User: What chemical problem does this site pose? The target is a nucleotide-binding universal stress protein of the UspA family from Haloarchaeobius.

Target: MHVLVPIDGSEPSTRALAFGIDLAGRFDGELDVVHVGDPEVEVTEQLLEDAREQCGEAGVDATVDAVPEPTNESRLHYATKVGGRILELAEERGVDHIVMGSHGRSGVDEYVLGSAAKTVLDAQEYQVTVLP

Starting nanobody: QVQLQESGGGLVQAGGSLRLSCAASGSTFNILIMGWYRQAPGKEREQVAGIFNRGSPTYADSVKGRFTISRDNDTVYLQMNSLKPEDTAVYYCAALAVPLSGDLVLIDYWGQGTQVTVSS

Model: The site mixes oily and charged groups. The target's F19, L23, F27, M1 and L131 offer hydrophobic surface, while D22, R26 and D96 need polar partners or water. Numbering is sequential along each chain, with no antibody scheme. All structures and binding effects here are computed rather than measured.

User: Does D108->A bind more poorly or more strongly than the baseline, our best design so far?

Model: Far more poorly, by prediction. The binder's D108, in CDR3, forms a salt bridge with target R26. Alanine cannot, and the mutant has no reliable pose, suggesting that this pairing helps anchor the loop.

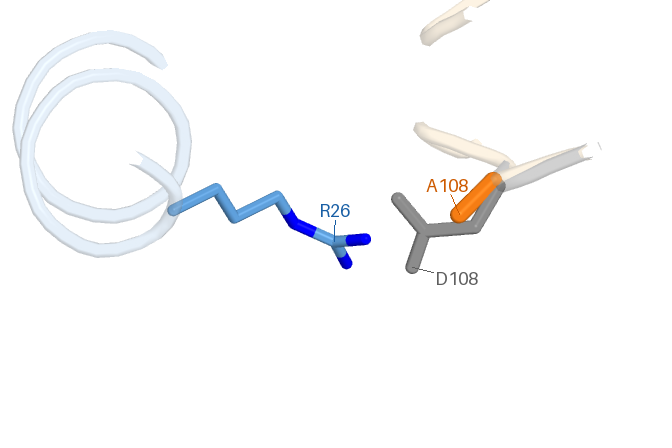
D108->A overlaid on the baseline pose near target R26, with the old side chain gray, the new orange and target residues blue. Only one of the repeated predictions is pictured each time, with dashes for its possible hydrogen bonds; the text counts only contacts that most of the models share.

User: Is L106->F with D108->Q an improvement or a regression?

Model: A large predicted regression. Binder L106 lies against target F19, D22, L23 and R26. A ring might crowd that spot, and glutamine lacks aspartate's charge, but no clear pose emerges and either edit could be responsible.

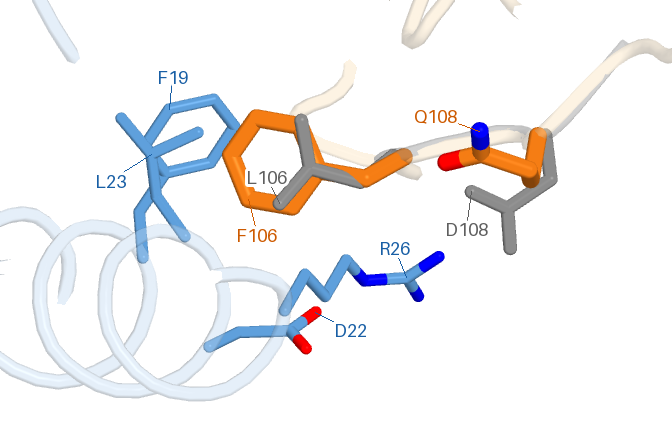
L106->F and D108->Q overlaid on the baseline pose, with target F19, D22, L23 and R26.

User: Would a mutant with G50->I and R54->K beat the baseline?

Model: Probably not; it is predicted to fall short. In CDR2, G50 grazes target M1, while R54 hydrogen-bonds to the target's Q124 backbone and rests against Q127. The mutant's placement is uncertain, leaving the cause open.

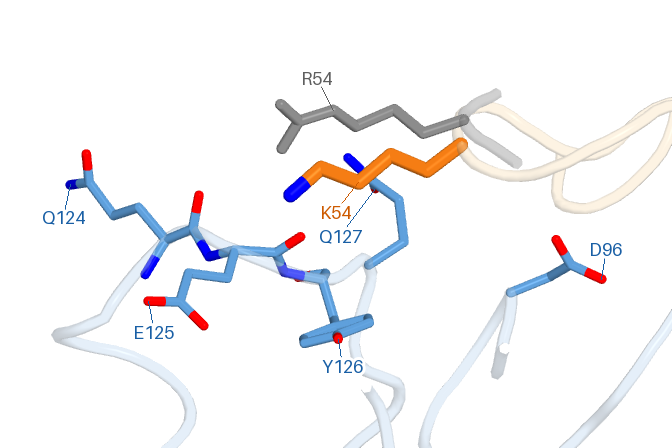
R54->K overlaid on the baseline pose, near target D96, Q124 and Q127.

User: Does L106->I make a stronger or weaker binder?

Model: Neither; predicted binding is comparable. Isoleucine keeps the same four target neighbors and the backbone hydrogen bond to R26, so the spot seems to accept either isomer. The baseline keeps leucine.

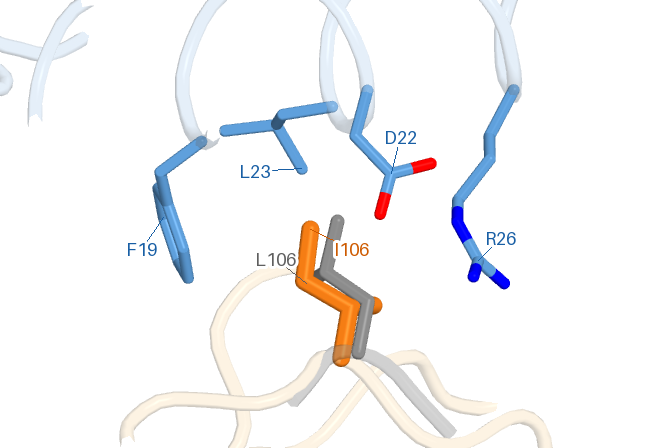
L106->I among target F19, D22, L23 and R26.

User: What do R54->K and L104->V together do to affinity?

Model: They raise predicted affinity, and this becomes the baseline. CDR3's smaller V104 still touches target F19 and L131. K54 bonds through its backbone to target Q127, replacing arginine's bond to Q124, and binder T58 loses its bond to target M1. These contacts don't explain the gain, and neither edit can claim it alone.

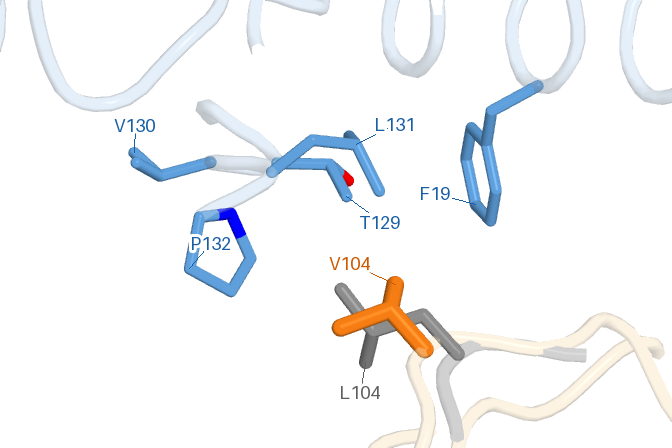
L104->V near target F19, L131 and P132.

User: Assess whether I51->L with V98->L helps or damages binding.

Model: Predicted binding suffers badly. CDR2's I51 only brushes target M1, while CDR3's V98 sits against target F19. Both edits stay hydrophobic, so shape may matter, but no dependable pose shows how.

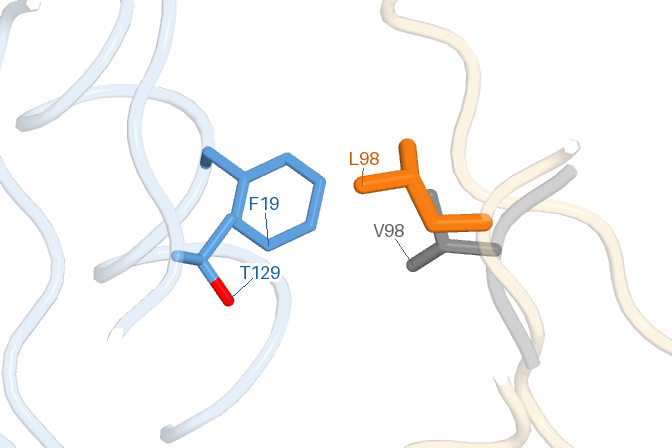
V98->L near target F19 and T129.

User: Does F52->N bind more poorly or more strongly?

Model: Much more poorly, the prediction says. This CDR2 ring spans target M1, L23, D96 and H97. A small polar amide probably cannot cover that surface, and the mutant finds no settled position.

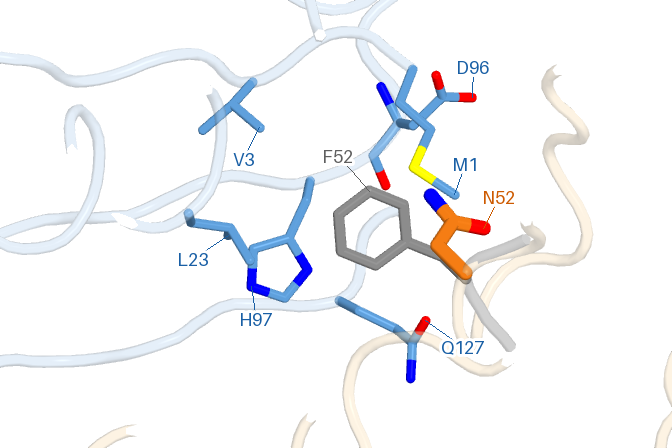
F52->N overlaid on the baseline pose, near target M1, L23, D96 and H97.

User: Is I33->V with T58->S an improvement or a regression?

Model: A large predicted improvement, and both edits carry forward. CDR1's V33 keeps isoleucine's contacts with target M1 and F27. CDR2's S58 still touches M1 and adds a hydrogen bond to the F27 backbone, while binder F52 now reaches target V3. Trimming a methyl group from each may allow closer seating, though their shares are unknown.

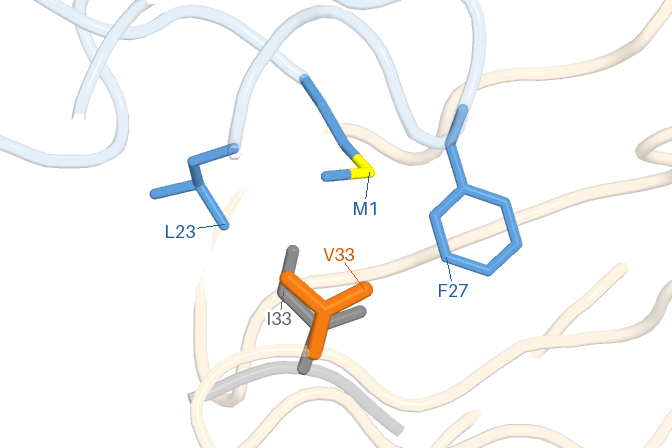
I33->V beside target M1, L23 and F27.

User: Would P57->N with L106->F beat the baseline?

Model: Probably not; it is expected to fall far short, with no trustworthy pose. Binder P57 hardly meets target M1, but may stiffen CDR2. Phenylalanine could again crowd the target helix around L23, though this pairing doesn't isolate it either.

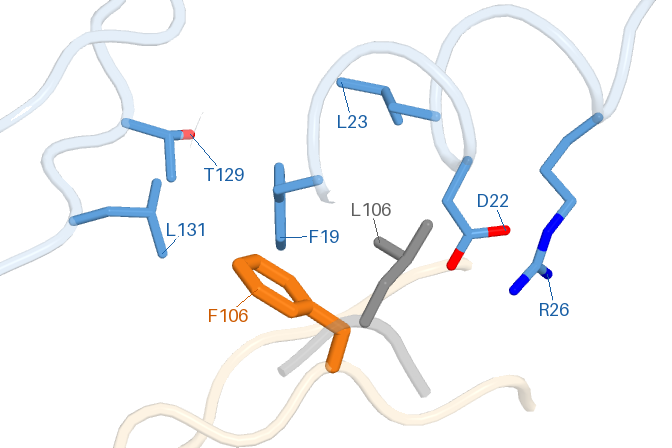
L106->F overlaid on the baseline pose, near target F19, D22, L23 and R26.

User: Do F52->I and N53->E make a stronger or weaker binder?

Model: Much weaker, as modelled. Isoleucine keeps target D96 but loses the ring's contacts with M1, V3, L23 and H97, and binder S58 no longer nestles against M1. E53 turns a faint contact with target Q127 into hydrogen bonds, which apparently cannot compensate.

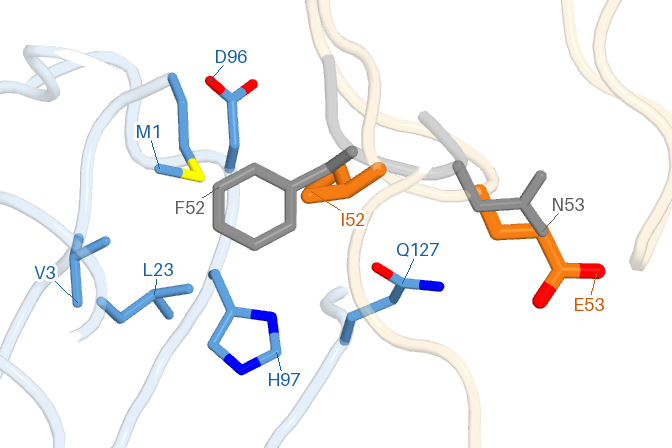
F52->I and N53->E, with target M1, V3, L23, D96, H97 and Q127.

User: What do S58->I and L106->V do to affinity?

Model: They sharply reduce predicted affinity. Isoleucine lacks the hydroxyl suited to the target's F27 backbone, and valine has less reach toward F19 and L23. With no firm pose, both remain possible causes.

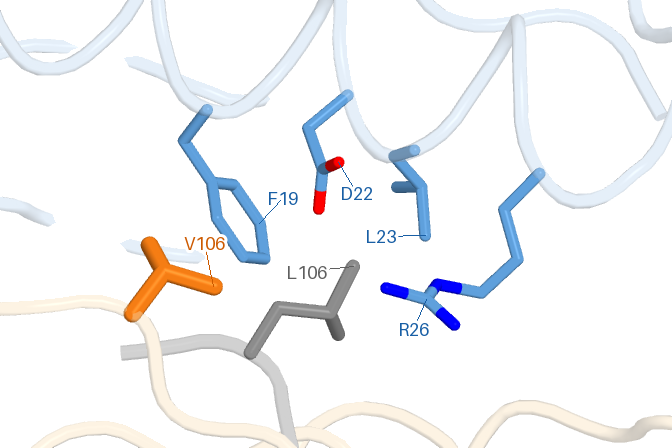
L106->V near target F19, D22, L23 and R26.

User: Assess whether D108->R helps or damages binding.

Model: Predicted binding suffers. The salt bridge gives way to a positive charge close to target R26, which should repel it. The loss is milder than with alanine on an earlier baseline, so charge is probably only part of the story.

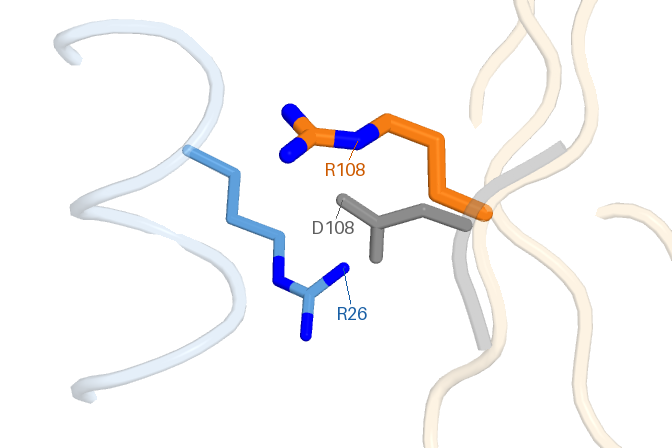
D108->R beside target R26.

User: Does G55->S with D108->G bind more poorly or more strongly?

Model: Far more poorly, by prediction, and its pose is unresolved. Binder G55 only skims target D96, while glycine at 108 cannot pair with target R26. That fits the earlier aspartate losses, although the serine may contribute.

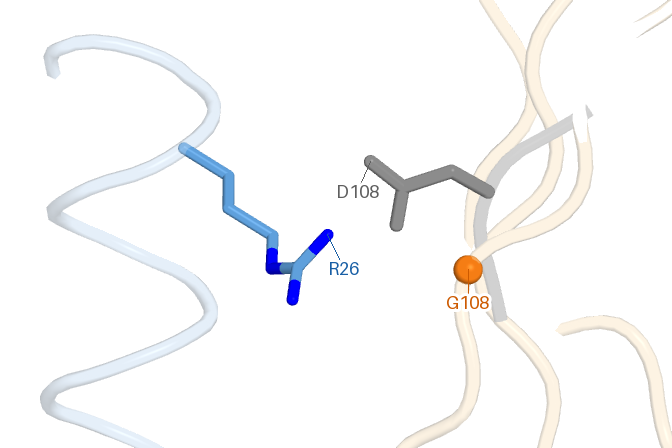
D108->G near target R26.

User: Is N30->R an improvement or a regression?

Model: A predicted improvement, and it joins the baseline. CDR1's N30 has no lasting target contact, whereas arginine hydrogen-bonds to the backbone of target V128. Its length probably brings a donor within reach of that strand.

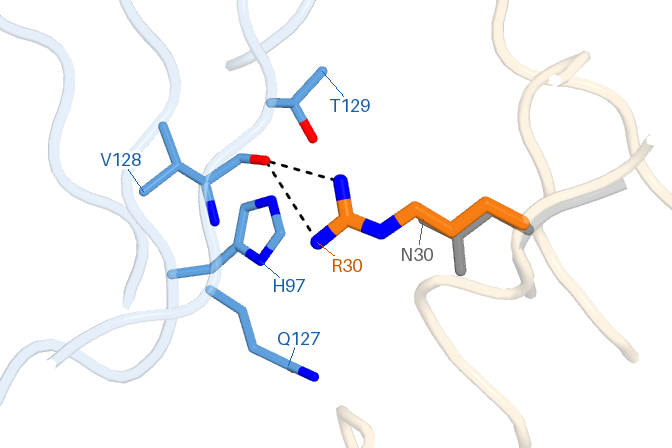
N30->R near target H97, Q127, V128 and T129.

User: Would L32->R with D108->T beat the baseline?

Model: Probably not; predicted binding falls short. In CDR1, R32 gives up leucine's contacts with target F19 and L23, touching H97 and bonding to T129 and the V128 backbone instead. Binder R30 loses its own V128 bond, so the arginines may compete. T108 offers target R26 a hydrogen bond in place of the salt bridge, and framework Q47 gains contact with target D28.

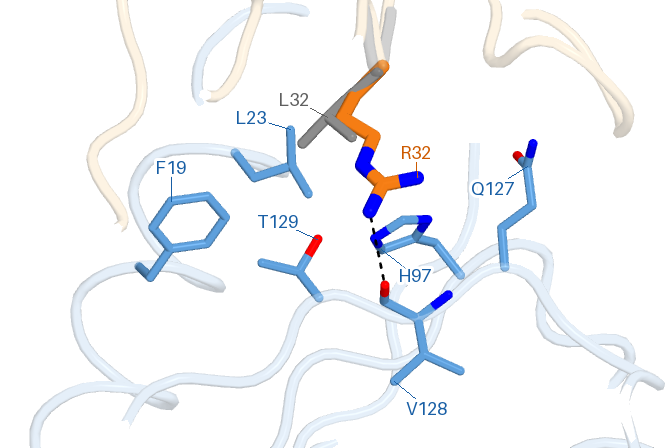
L32->R near target F19, L23, H97, V128 and T129.

User: Do G50->V and K54->L make a stronger or weaker binder?

Model: Much weaker, as computed. V50 presses on target M1 and F27, and L54 on Q127, where the old residues made only slight contact. Yet binder L32 loses target L23, and framework Y37 and Q47 lose F27. The added bulk may prop the surfaces apart.

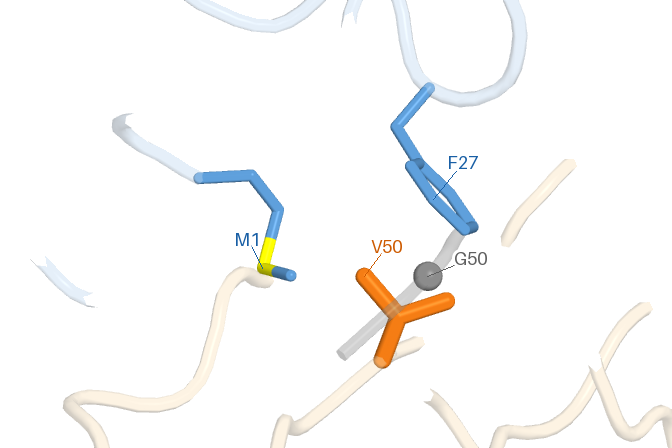
G50->V beside target M1 and F27.

User: What do L32->W and S56->V do to affinity?

Model: They greatly reduce predicted affinity, leaving no convincing pose. Tryptophan may be too big for leucine's place against target F19 and L23. CDR2's S56 makes backbone hydrogen bonds with target M1 and D96, which a branched valine might disturb.

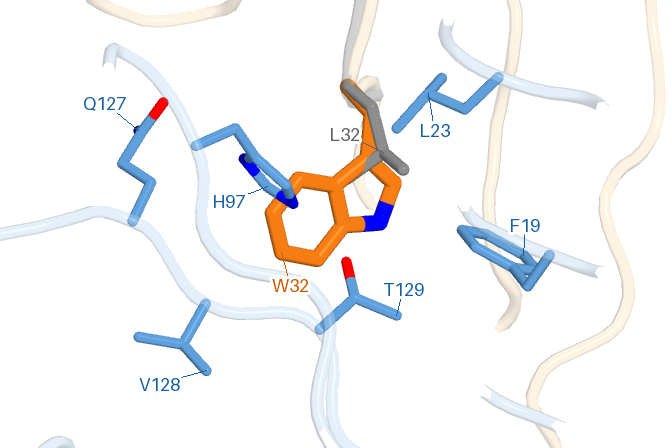
L32->W overlaid on the baseline pose, near target F19, L23 and H97.

User: Assess whether N53->T with G55->H helps or damages binding.

Model: Predicted binding suffers heavily. T53 makes fuller contact with target Q127, and H55, like glycine, scarcely reaches D96. Binder S56 loses its bond to D96 and L32 loses target L23, perhaps because CDR2 changes shape.

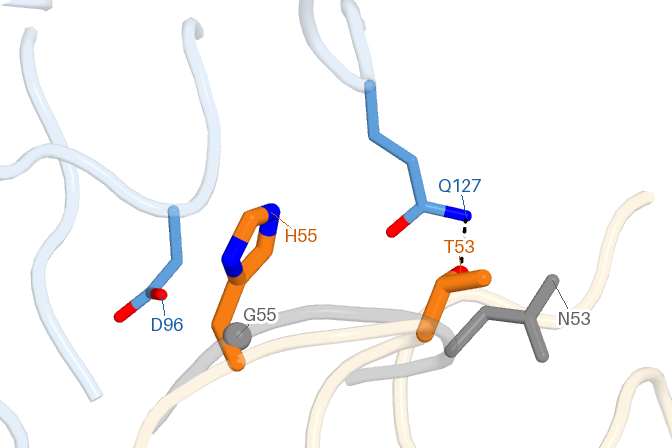
N53->T and G55->H near target D96 and Q127.

User: Which design comes out best overall?

Model: The one carrying N30->R, I33->V, R54->K, T58->S and L104->V. It has a confidently modelled interface and is predicted to bind far better than the start.

Final nanobody: QVQLQESGGGLVQAGGSLRLSCAASGSTFRILVMGWYRQAPGKEREQVAGIFNKGSPSYADSVKGRFTISRDNDTVYLQMNSLKPEDTAVYYCAALAVPLSGDVVLIDYWGQGTQVTVSS

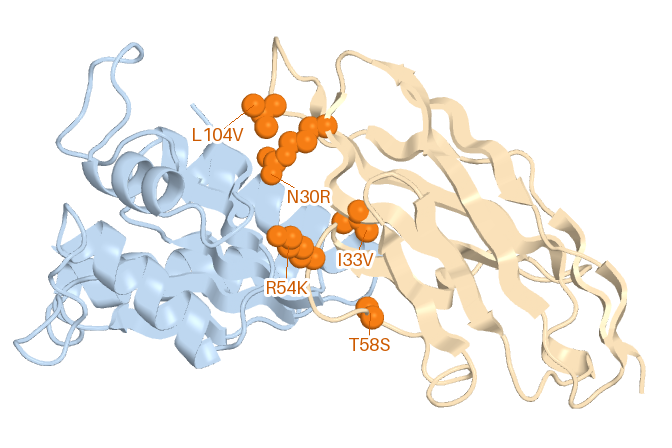
The final complex, with the target pale blue, the binder pale orange and the changed side chains as orange spheres.

User: What does this target want from a binder?

Model: The predictions favor a hydrophobic center with polar anchors around it. Binder F52 supplies a broad ring over target M1, V3, L23 and H97. Modest aliphatic side chains at binder 32, 33, 98, 104 and 106 cover target F19, L23, F27 and L131, with leucine or isoleucine serving at 106.

Around them, the predictions favor aspartate at 108 for target R26, arginine at 30 for the V128 backbone, a small hydroxyl at 58 for the F27 backbone, and intact backbone bonds from S56.

They disfavor losing the ring at 52 or the negative charge at 108. Replacing the glycines at 50 and 55, or enlarging 32, 98 or 106, also looks risky, though that evidence comes only from paired edits. New contacts seem of little value when they displace the central ones.